Antibody variants against the ribosome-binding ATPase YchF

The target was the bacterial ribosome-binding ATPase YchF: MFLDDLGLKESGLEKLIKASYRILGLQSFLTSGEDETRAWTIKIGTKAPQAAGKIHTDFERGFIKAEVVNYKDLLEQGSLAAAREKGLVGMEGKEYVVKDGDVILFRFNV

The starting antibody Fv, numbered sequentially along each chain, was: VH: QVQLVQSGAEVKKPGASVKVSCKASGYTSTLITIHWVRQAPGQGLEWMGYILLARGVPKYNEKFRGKATMTSDTSASTAYMELSSLRSDDTAVYYCARQLLTLSYIDYWGQGTTVTVSS VL: DIVMTQSPSTLSASVGDRVTITCKASQDIDFYLAWYQQKPGKAPKLLISDASIIRSGVPSRFSGSGSGTEFTLTISSLQPDDFATYFCQQSLSSNRTFGQGTKLEIK

Backbone model:
Amino acid sequence: MFLDDLGLKESGLEKLIKASYRILGLQSFLTSGEDETRAWTIKIGTKAPQAAGKIHTDFERGFIKAEVVNYKDLLEQGSLAAAREKGLVGMEGKEYVVKDGDVILFRFNV
Amino acid sequence: QVQLVQSGAEVKKPGASVKVSCKASGYTSTLITIHWVRQAPGQGLEWMGYILLARGVPKYNEKFRGKATMTSDTSASTAYMELSSLRSDDTAVYYCARQLLTLSYIDYWGQGTTVTVSS
Amino acid sequence: DIVMTQSPSTLSASVGDRVTITCKASQDIDFYLAWYQQKPGKAPKLLISDASIIRSGVPSRFSGSGSGTEFTLTISSLQPDDFATYFCQQSLSSNRTFGQGTKLEIK
Repeated sequence: MFLDDLGLKESGLEKLIKASYRILGLQSFLTSGEDETRAWTIKIGTKAPQAAGKIHTDFERGFIKAEVVNYKDLLEQGSLAAAREKGLVGMEGKEYVVKDGDVILFRFNV
Repeated sequence: QVQLVQSGAEVKKPGASVKVSCKASGYTSTLITIHWVRQAPGQGLEWMGYILLARGVPKYNEKFRGKATMTSDTSASTAYMELSSLRSDDTAVYYCARQLLTLSYIDYWGQGTTVTVSS
Repeated sequence: DIVMTQSPSTLSASVGDRVTITCKASQDIDFYLAWYQQKPGKAPKLLISDASIIRSGVPSRFSGSGSGTEFTLTISSLQPDDFATYFCQQSLSSNRTFGQGTKLEIK
């Protein structure tokens, strides 16, 4: 769903995957890798430290906080700084339940 | 590998305009914000604004509103900056630089485009 | 605008020296601070993001510290390749600002 808004074209296989997500109670959040934005699959109800653990198991244990913004707001503003100036970025702790389409920047003890 | 390749050096007379291009390669999407930064000879770095490639909507440093026009061609993965009504104090190196949409920092820079404005 | 002030403006040092460069922000910028290295005629290169995170491919002799209004870049044992100009940059505001630069020269 939000992948279409990001300019990622949907295919018949992608529609089947989305339907399977709905049946399995799955959702996605976004992070950046070194050279691209990445989507990660989680169960609905997953909290921020466990979501960080999807990236690397050490990140769950080392979780400090997360910066969270909806992908639509981030696209509209063009940068995290601009979204923050508009009050669209949340600083979230370990009890935060991740939402579909969240763009998350995790902070860790490493 | 991520690269930003800018158009070549330009020599212009006062009153002219110039359009600098910045082509992004090594990307899998248009979720990239391109910043423009200038550096006058012997001087520091000055942020001019940015444009998100996917949406083509710029944000300007107010100092450069009316001087700079930032546009993009999403299908070509290219950002542009046009400088109008050039003056000698517009002589500088102009960099484009990448920020992944989901990050807070600029990570890669183009090689720079030297614009020289002289009579 | 958030003013970024670096000290010193110029630093002379020898290979093997420990070098420290300071960057002060005119207001609290939390961790939204990056360090760049620029050699003559070249584009800046990102060394450190978010005040303290060393980027991939950057030698471990580089480190960053600080939060709020004061930040430090340290080179633990200076190498010939490290003679360059260093800039801090805040990214708290969408209107990004850079420090004026610190030129690191060989003694």

All structures and outcomes here were computed predictions, not measurements.

With heavy-chain L52S/T102A, the antibody's predicted hold on the target loosened. L52 had rested against target L75 and G78, while T102 hydrogen-bonded to target S32 and touched V103. The smaller replacements probably gave up some of this, but the variant could not be placed reliably.

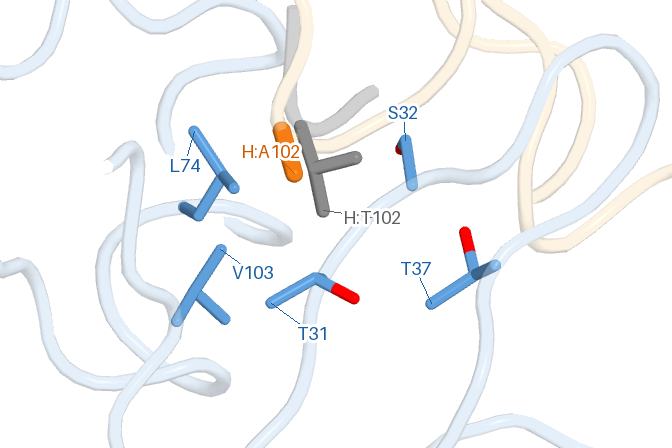
Heavy-chain T102A overlaid on the earlier pose near target S32 and V103, with the old side chain gray, the new orange and target residues blue. The close-ups each come from a single predicted structure, whose polar contacts are dashed; the text follows the consensus of the predictions, so the two can differ.

Heavy-chain L31W/T33N was a probable improvement in modelled binding and became the working design. In CDR-H1, L31 had touched only target L6. Tryptophan spread across target D5, L6, L30, Y71 and L75 and hydrogen-bonded to the D5 backbone, while N33 kept threonine's bond to the target G78 backbone. The broad ring plausibly suited this mostly hydrophobic patch, though neither edit was tested alone.

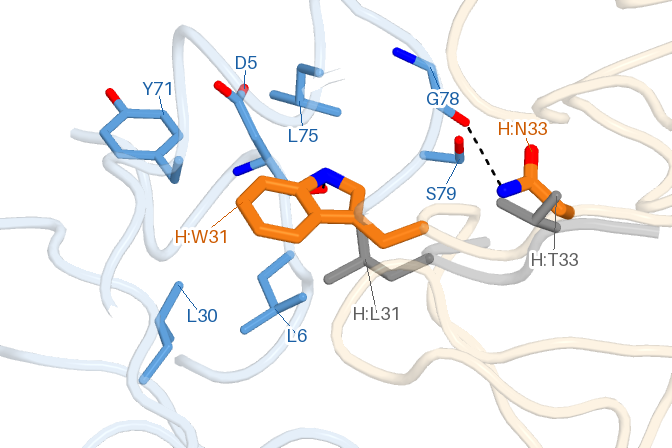
Heavy-chain L31W/T33N beside target D5, L6, Y71, L75 and G78.

For heavy-chain S29Y/L101T, the predicted consequence was a large loss in complex formation. S29 had bonded to the target L6 backbone, and L101 in CDR-H3 had lain against target L74 and L75. Threonine would cover those leucines less well, but no dependable pose emerged.

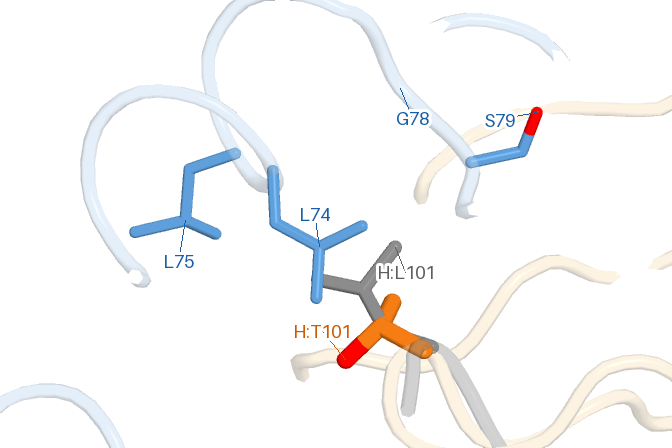
Heavy-chain L101T overlaid on the earlier pose near target L74 and L75.

Relative to the working design, heavy-chain W31D/T102L with light-chain R55Q was predicted to strongly disfavor binding. The pose was uncertain, but the edits removed the tryptophan ring, the T102 hydroxyl, and the arginine that had formed salt bridges with target E34 and D35.

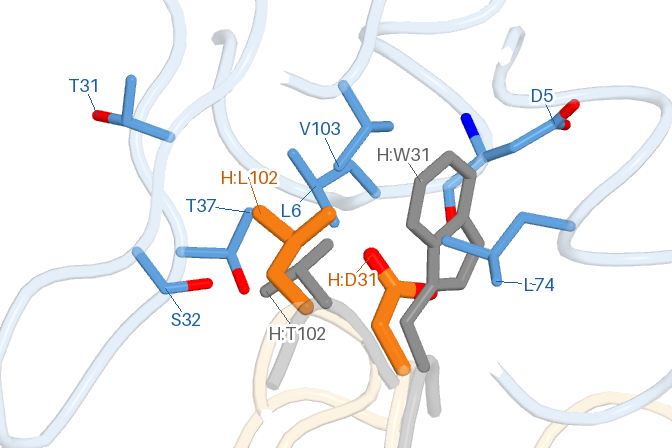
Heavy-chain W31D/T102L overlaid on the earlier pose near target L6, T37 and V103.

With heavy-chain Y50F applied, predicted binding was reduced. The CDR-H2 ring still lay against target S79 but could no longer hydrogen-bond to it. Only the hydroxyl had been removed, which suggested that this bond mattered.

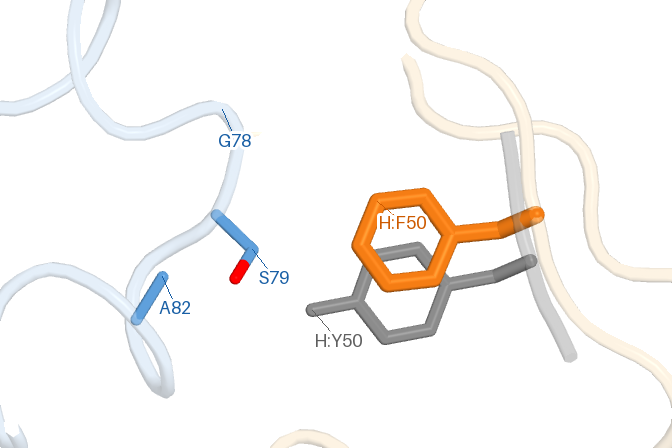
Heavy-chain Y50F beside target G78, S79 and A82.

With heavy-chain S29Q/N33V and light-chain Y32K, the modelled grip weakened. Q29 bonded to the backbone of target T37 instead of L6, and V33 lost the bond to target G78. Light-chain Y32 had bonded to both target E67 and R84. Lysine formed a salt bridge with the glutamate but brought its positive charge near the arginine, a possible repulsion.

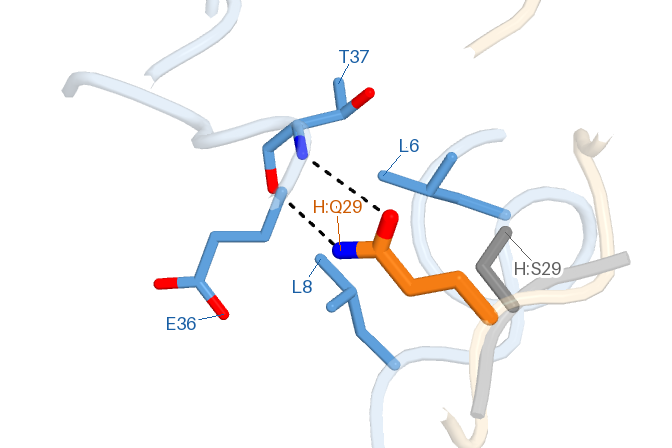
Heavy-chain S29Q near target L6, E36 and T37.

Heavy-chain L52W with light-chain S93L was a major impairment in predicted binding. Tryptophan kept contact with target L75 and added G78, while light-chain position 93 only grazed the target either way. Heavy-chain Y27 lost its contacts with target E36 and T37, but the edited sites themselves did not explain the drop.

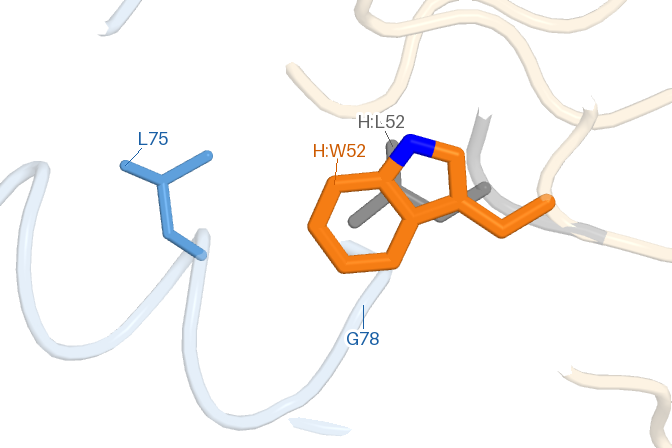
Heavy-chain L52W beside target L75 and G78.

Heavy-chain S29F/T102L with light-chain R55Q brought a large computed loss in complex formation. L102 touched more of the target but gave up hydrogen bonds to target S32 and T37. F29 lost serine's bond, and Q55 lost arginine's salt bridges. Extra nonpolar contact apparently could not replace these polar links.

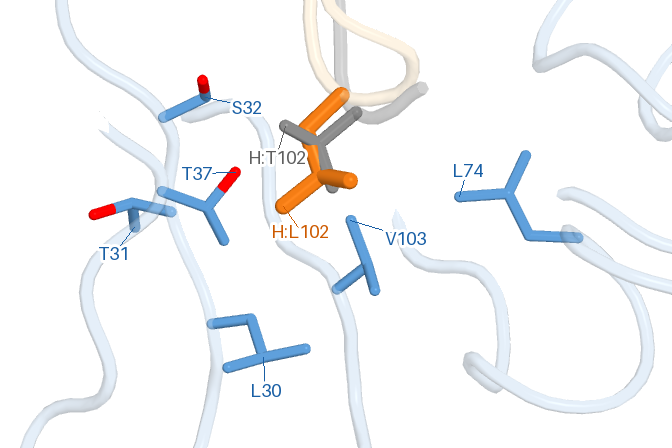
Heavy-chain T102L among target S32, T37, L74 and V103.

Compared with the working design, heavy-chain L101F/T102Y seemed to strongly disfavor the modelled complex. F101 added contacts with target L6, G78 and L80, and Y102 still bonded to target T37. However, the antibody shifted, and heavy-chain Y27 let go of target E36 and T37. The rings may have been too bulky together.

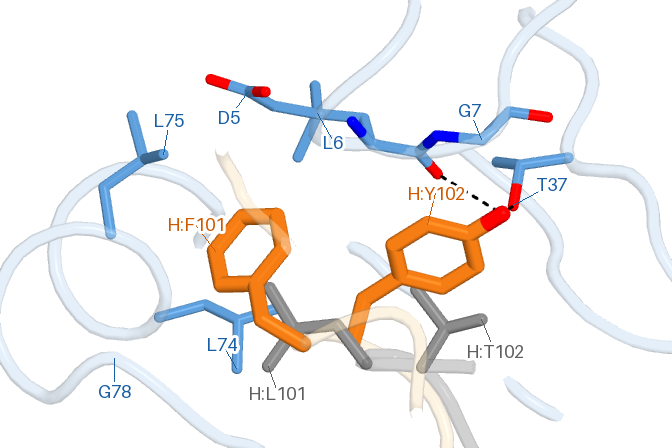
Heavy-chain L101F/T102Y near target L6, T37, L74 and L75.

With heavy-chain L103Q applied, predicted binding was enhanced, and the edit joined the working design. Leucine had leaned on target S32, whereas glutamine only brushed it. Light-chain R55 and S56 gained hydrogen bonds to target E34, so the benefit may have been indirect.

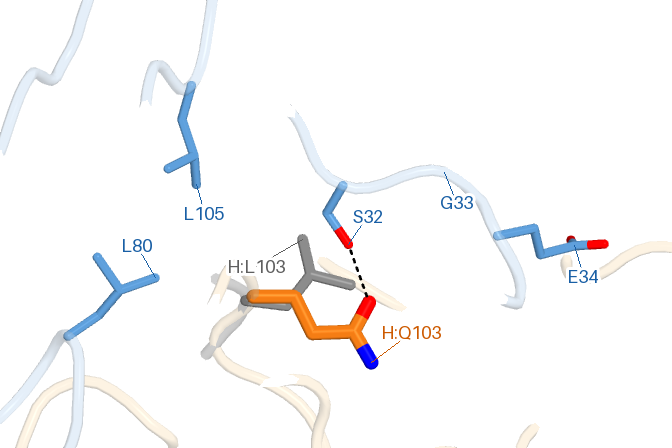
Heavy-chain L103Q near target S32, G33 and E34.

With heavy-chain T102I, the predicted hold slackened. Isoleucine added contact with target T31, S32 and L74 but could not hydrogen-bond to T37, and the new light-chain bonds to target E34 disappeared. This lone edit suggested that a small polar side chain fitted better than a larger, greasy one.

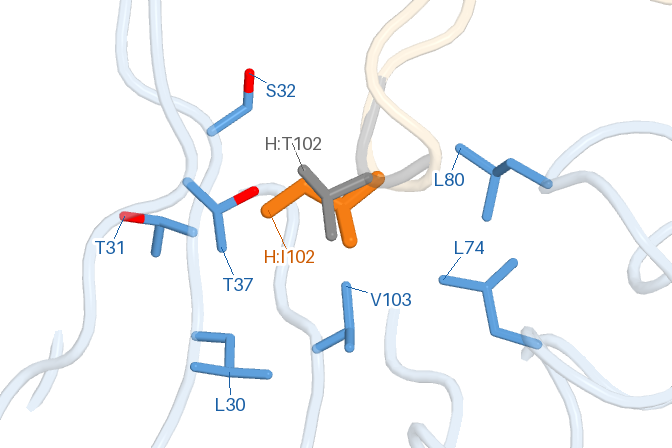
Heavy-chain T102I among target S32, T37, L74 and V103.

Heavy-chain Y27S/S104D with light-chain F31V was a probable gain in modelled binding, and all three edits entered the working design. S27 traded tyrosine's bonds to target T37 for one to E36, and V31 largely withdrew from target R107. Where S104 had hardly reached the target, D104 touched target L80 and formed a salt bridge with R84. That charge pairing was a plausible contributor, though never isolated.

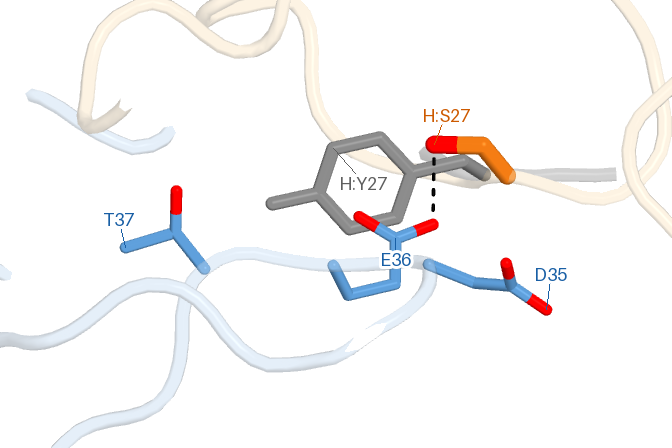
Heavy-chain Y27S beside target D35, E36 and T37.

For heavy-chain R55L/L100Y/L101V, the computed result was a steep loss in binding. Y100 left target D35 and E36 to bond with L6 and T37. L55 and V101 only skimmed the target helix around L75, and heavy-chain W31 lost target L30 and Y71. Poorer hydrophobic coverage may have outweighed the new bonds.

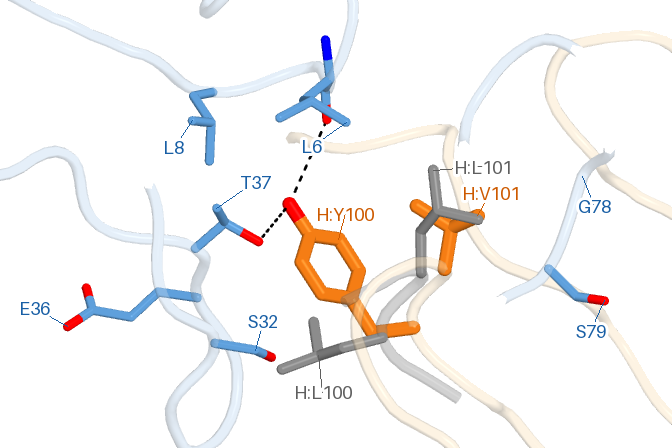
Heavy-chain L100Y/L101V near target L6, E36, T37 and G78.

Relative to the working design, heavy-chain R98H/T102M was expected to disfavor complex formation. Histidine lost arginine's bond to the target D35 backbone, perhaps for lack of reach. Methionine touched target L30, T37 and V103 but lacked threonine's hydrogen bond.

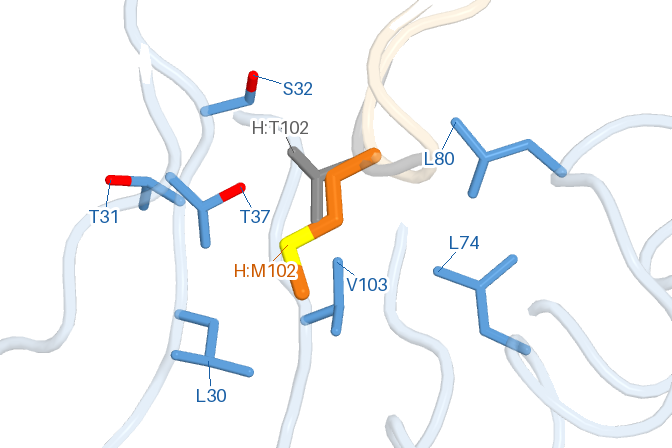
Heavy-chain T102M among target L30, T37 and V103.

With heavy-chain T102A/Q103L applied, predicted binding was sharply reduced. Alanine lost the bond to target T37 and scarcely reached V103, while leucine touched target S32 as glutamine had. Heavy-chain V2, L100 and Y108 also lost their packing against target D35. Both edits may have contributed.

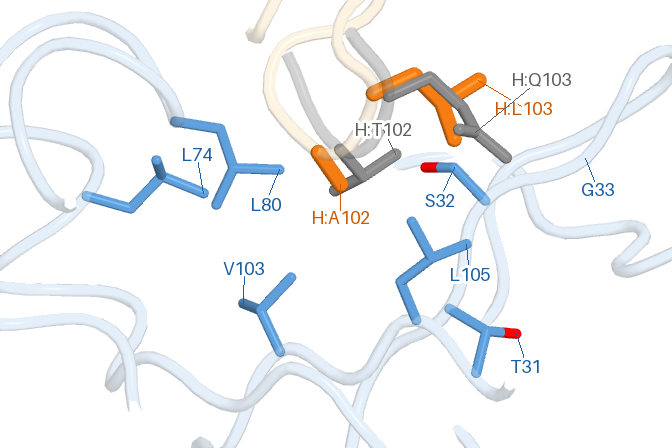
Heavy-chain T102A/Q103L near target S32, L80 and V103.

The best design carried heavy-chain Y27S/L31W/T33N/L103Q/S104D and light-chain F31V, and its predicted binding was far better than the start's: VH: QVQLVQSGAEVKKPGASVKVSCKASGSTSTWINIHWVRQAPGQGLEWMGYILLARGVPKYNEKFRGKATMTSDTSASTAYMELSSLRSDDTAVYYCARQLLTQDYIDYWGQGTTVTVSS VL: DIVMTQSPSTLSASVGDRVTITCKASQDIDVYLAWYQQKPGKAPKLLISDASIIRSGVPSRFSGSGSGTEFTLTISSLQPDDFATYFCQQSLSSNRTFGQGTKLEIK

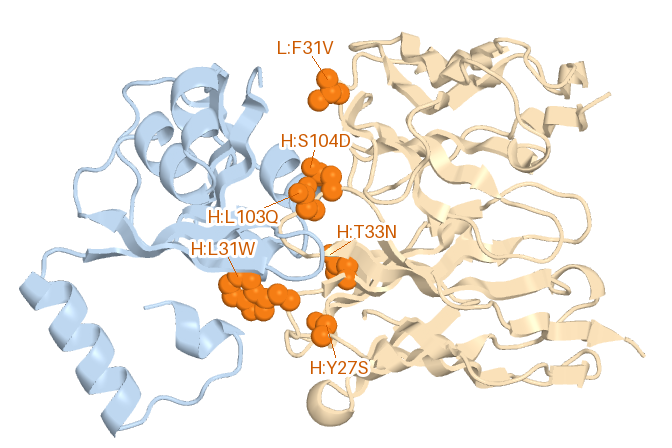
The final complex, with the target pale blue, the antibody pale orange and side chains that differ from the start as orange spheres.

Against this target, the predictions favored hydrophobic cover supported by well-placed polar groups. On the heavy chain, that meant a broad aromatic at 31 over target L6, Y71 and L75, and leucine at 101 against target L74 and L75. It also meant hydrogen bonds from heavy-chain N33, Y50, R98 and T102 to target G78, S79, D35 and T37, respectively, along with glutamine at heavy-chain 103 and an acid at 104 facing target R84. Light-chain Y32 spanned target E67 and R84 with a neutral, hydrogen-bonding ring.

Single edits supported heavy-chain Y50, T102 and Q103 most directly, while the other preferences came from combinations. The predictions argued against removing the hydroxyl at heavy-chain 50 or 102, shrinking or enlarging 101 and 102, and trading polar links for more nonpolar contact.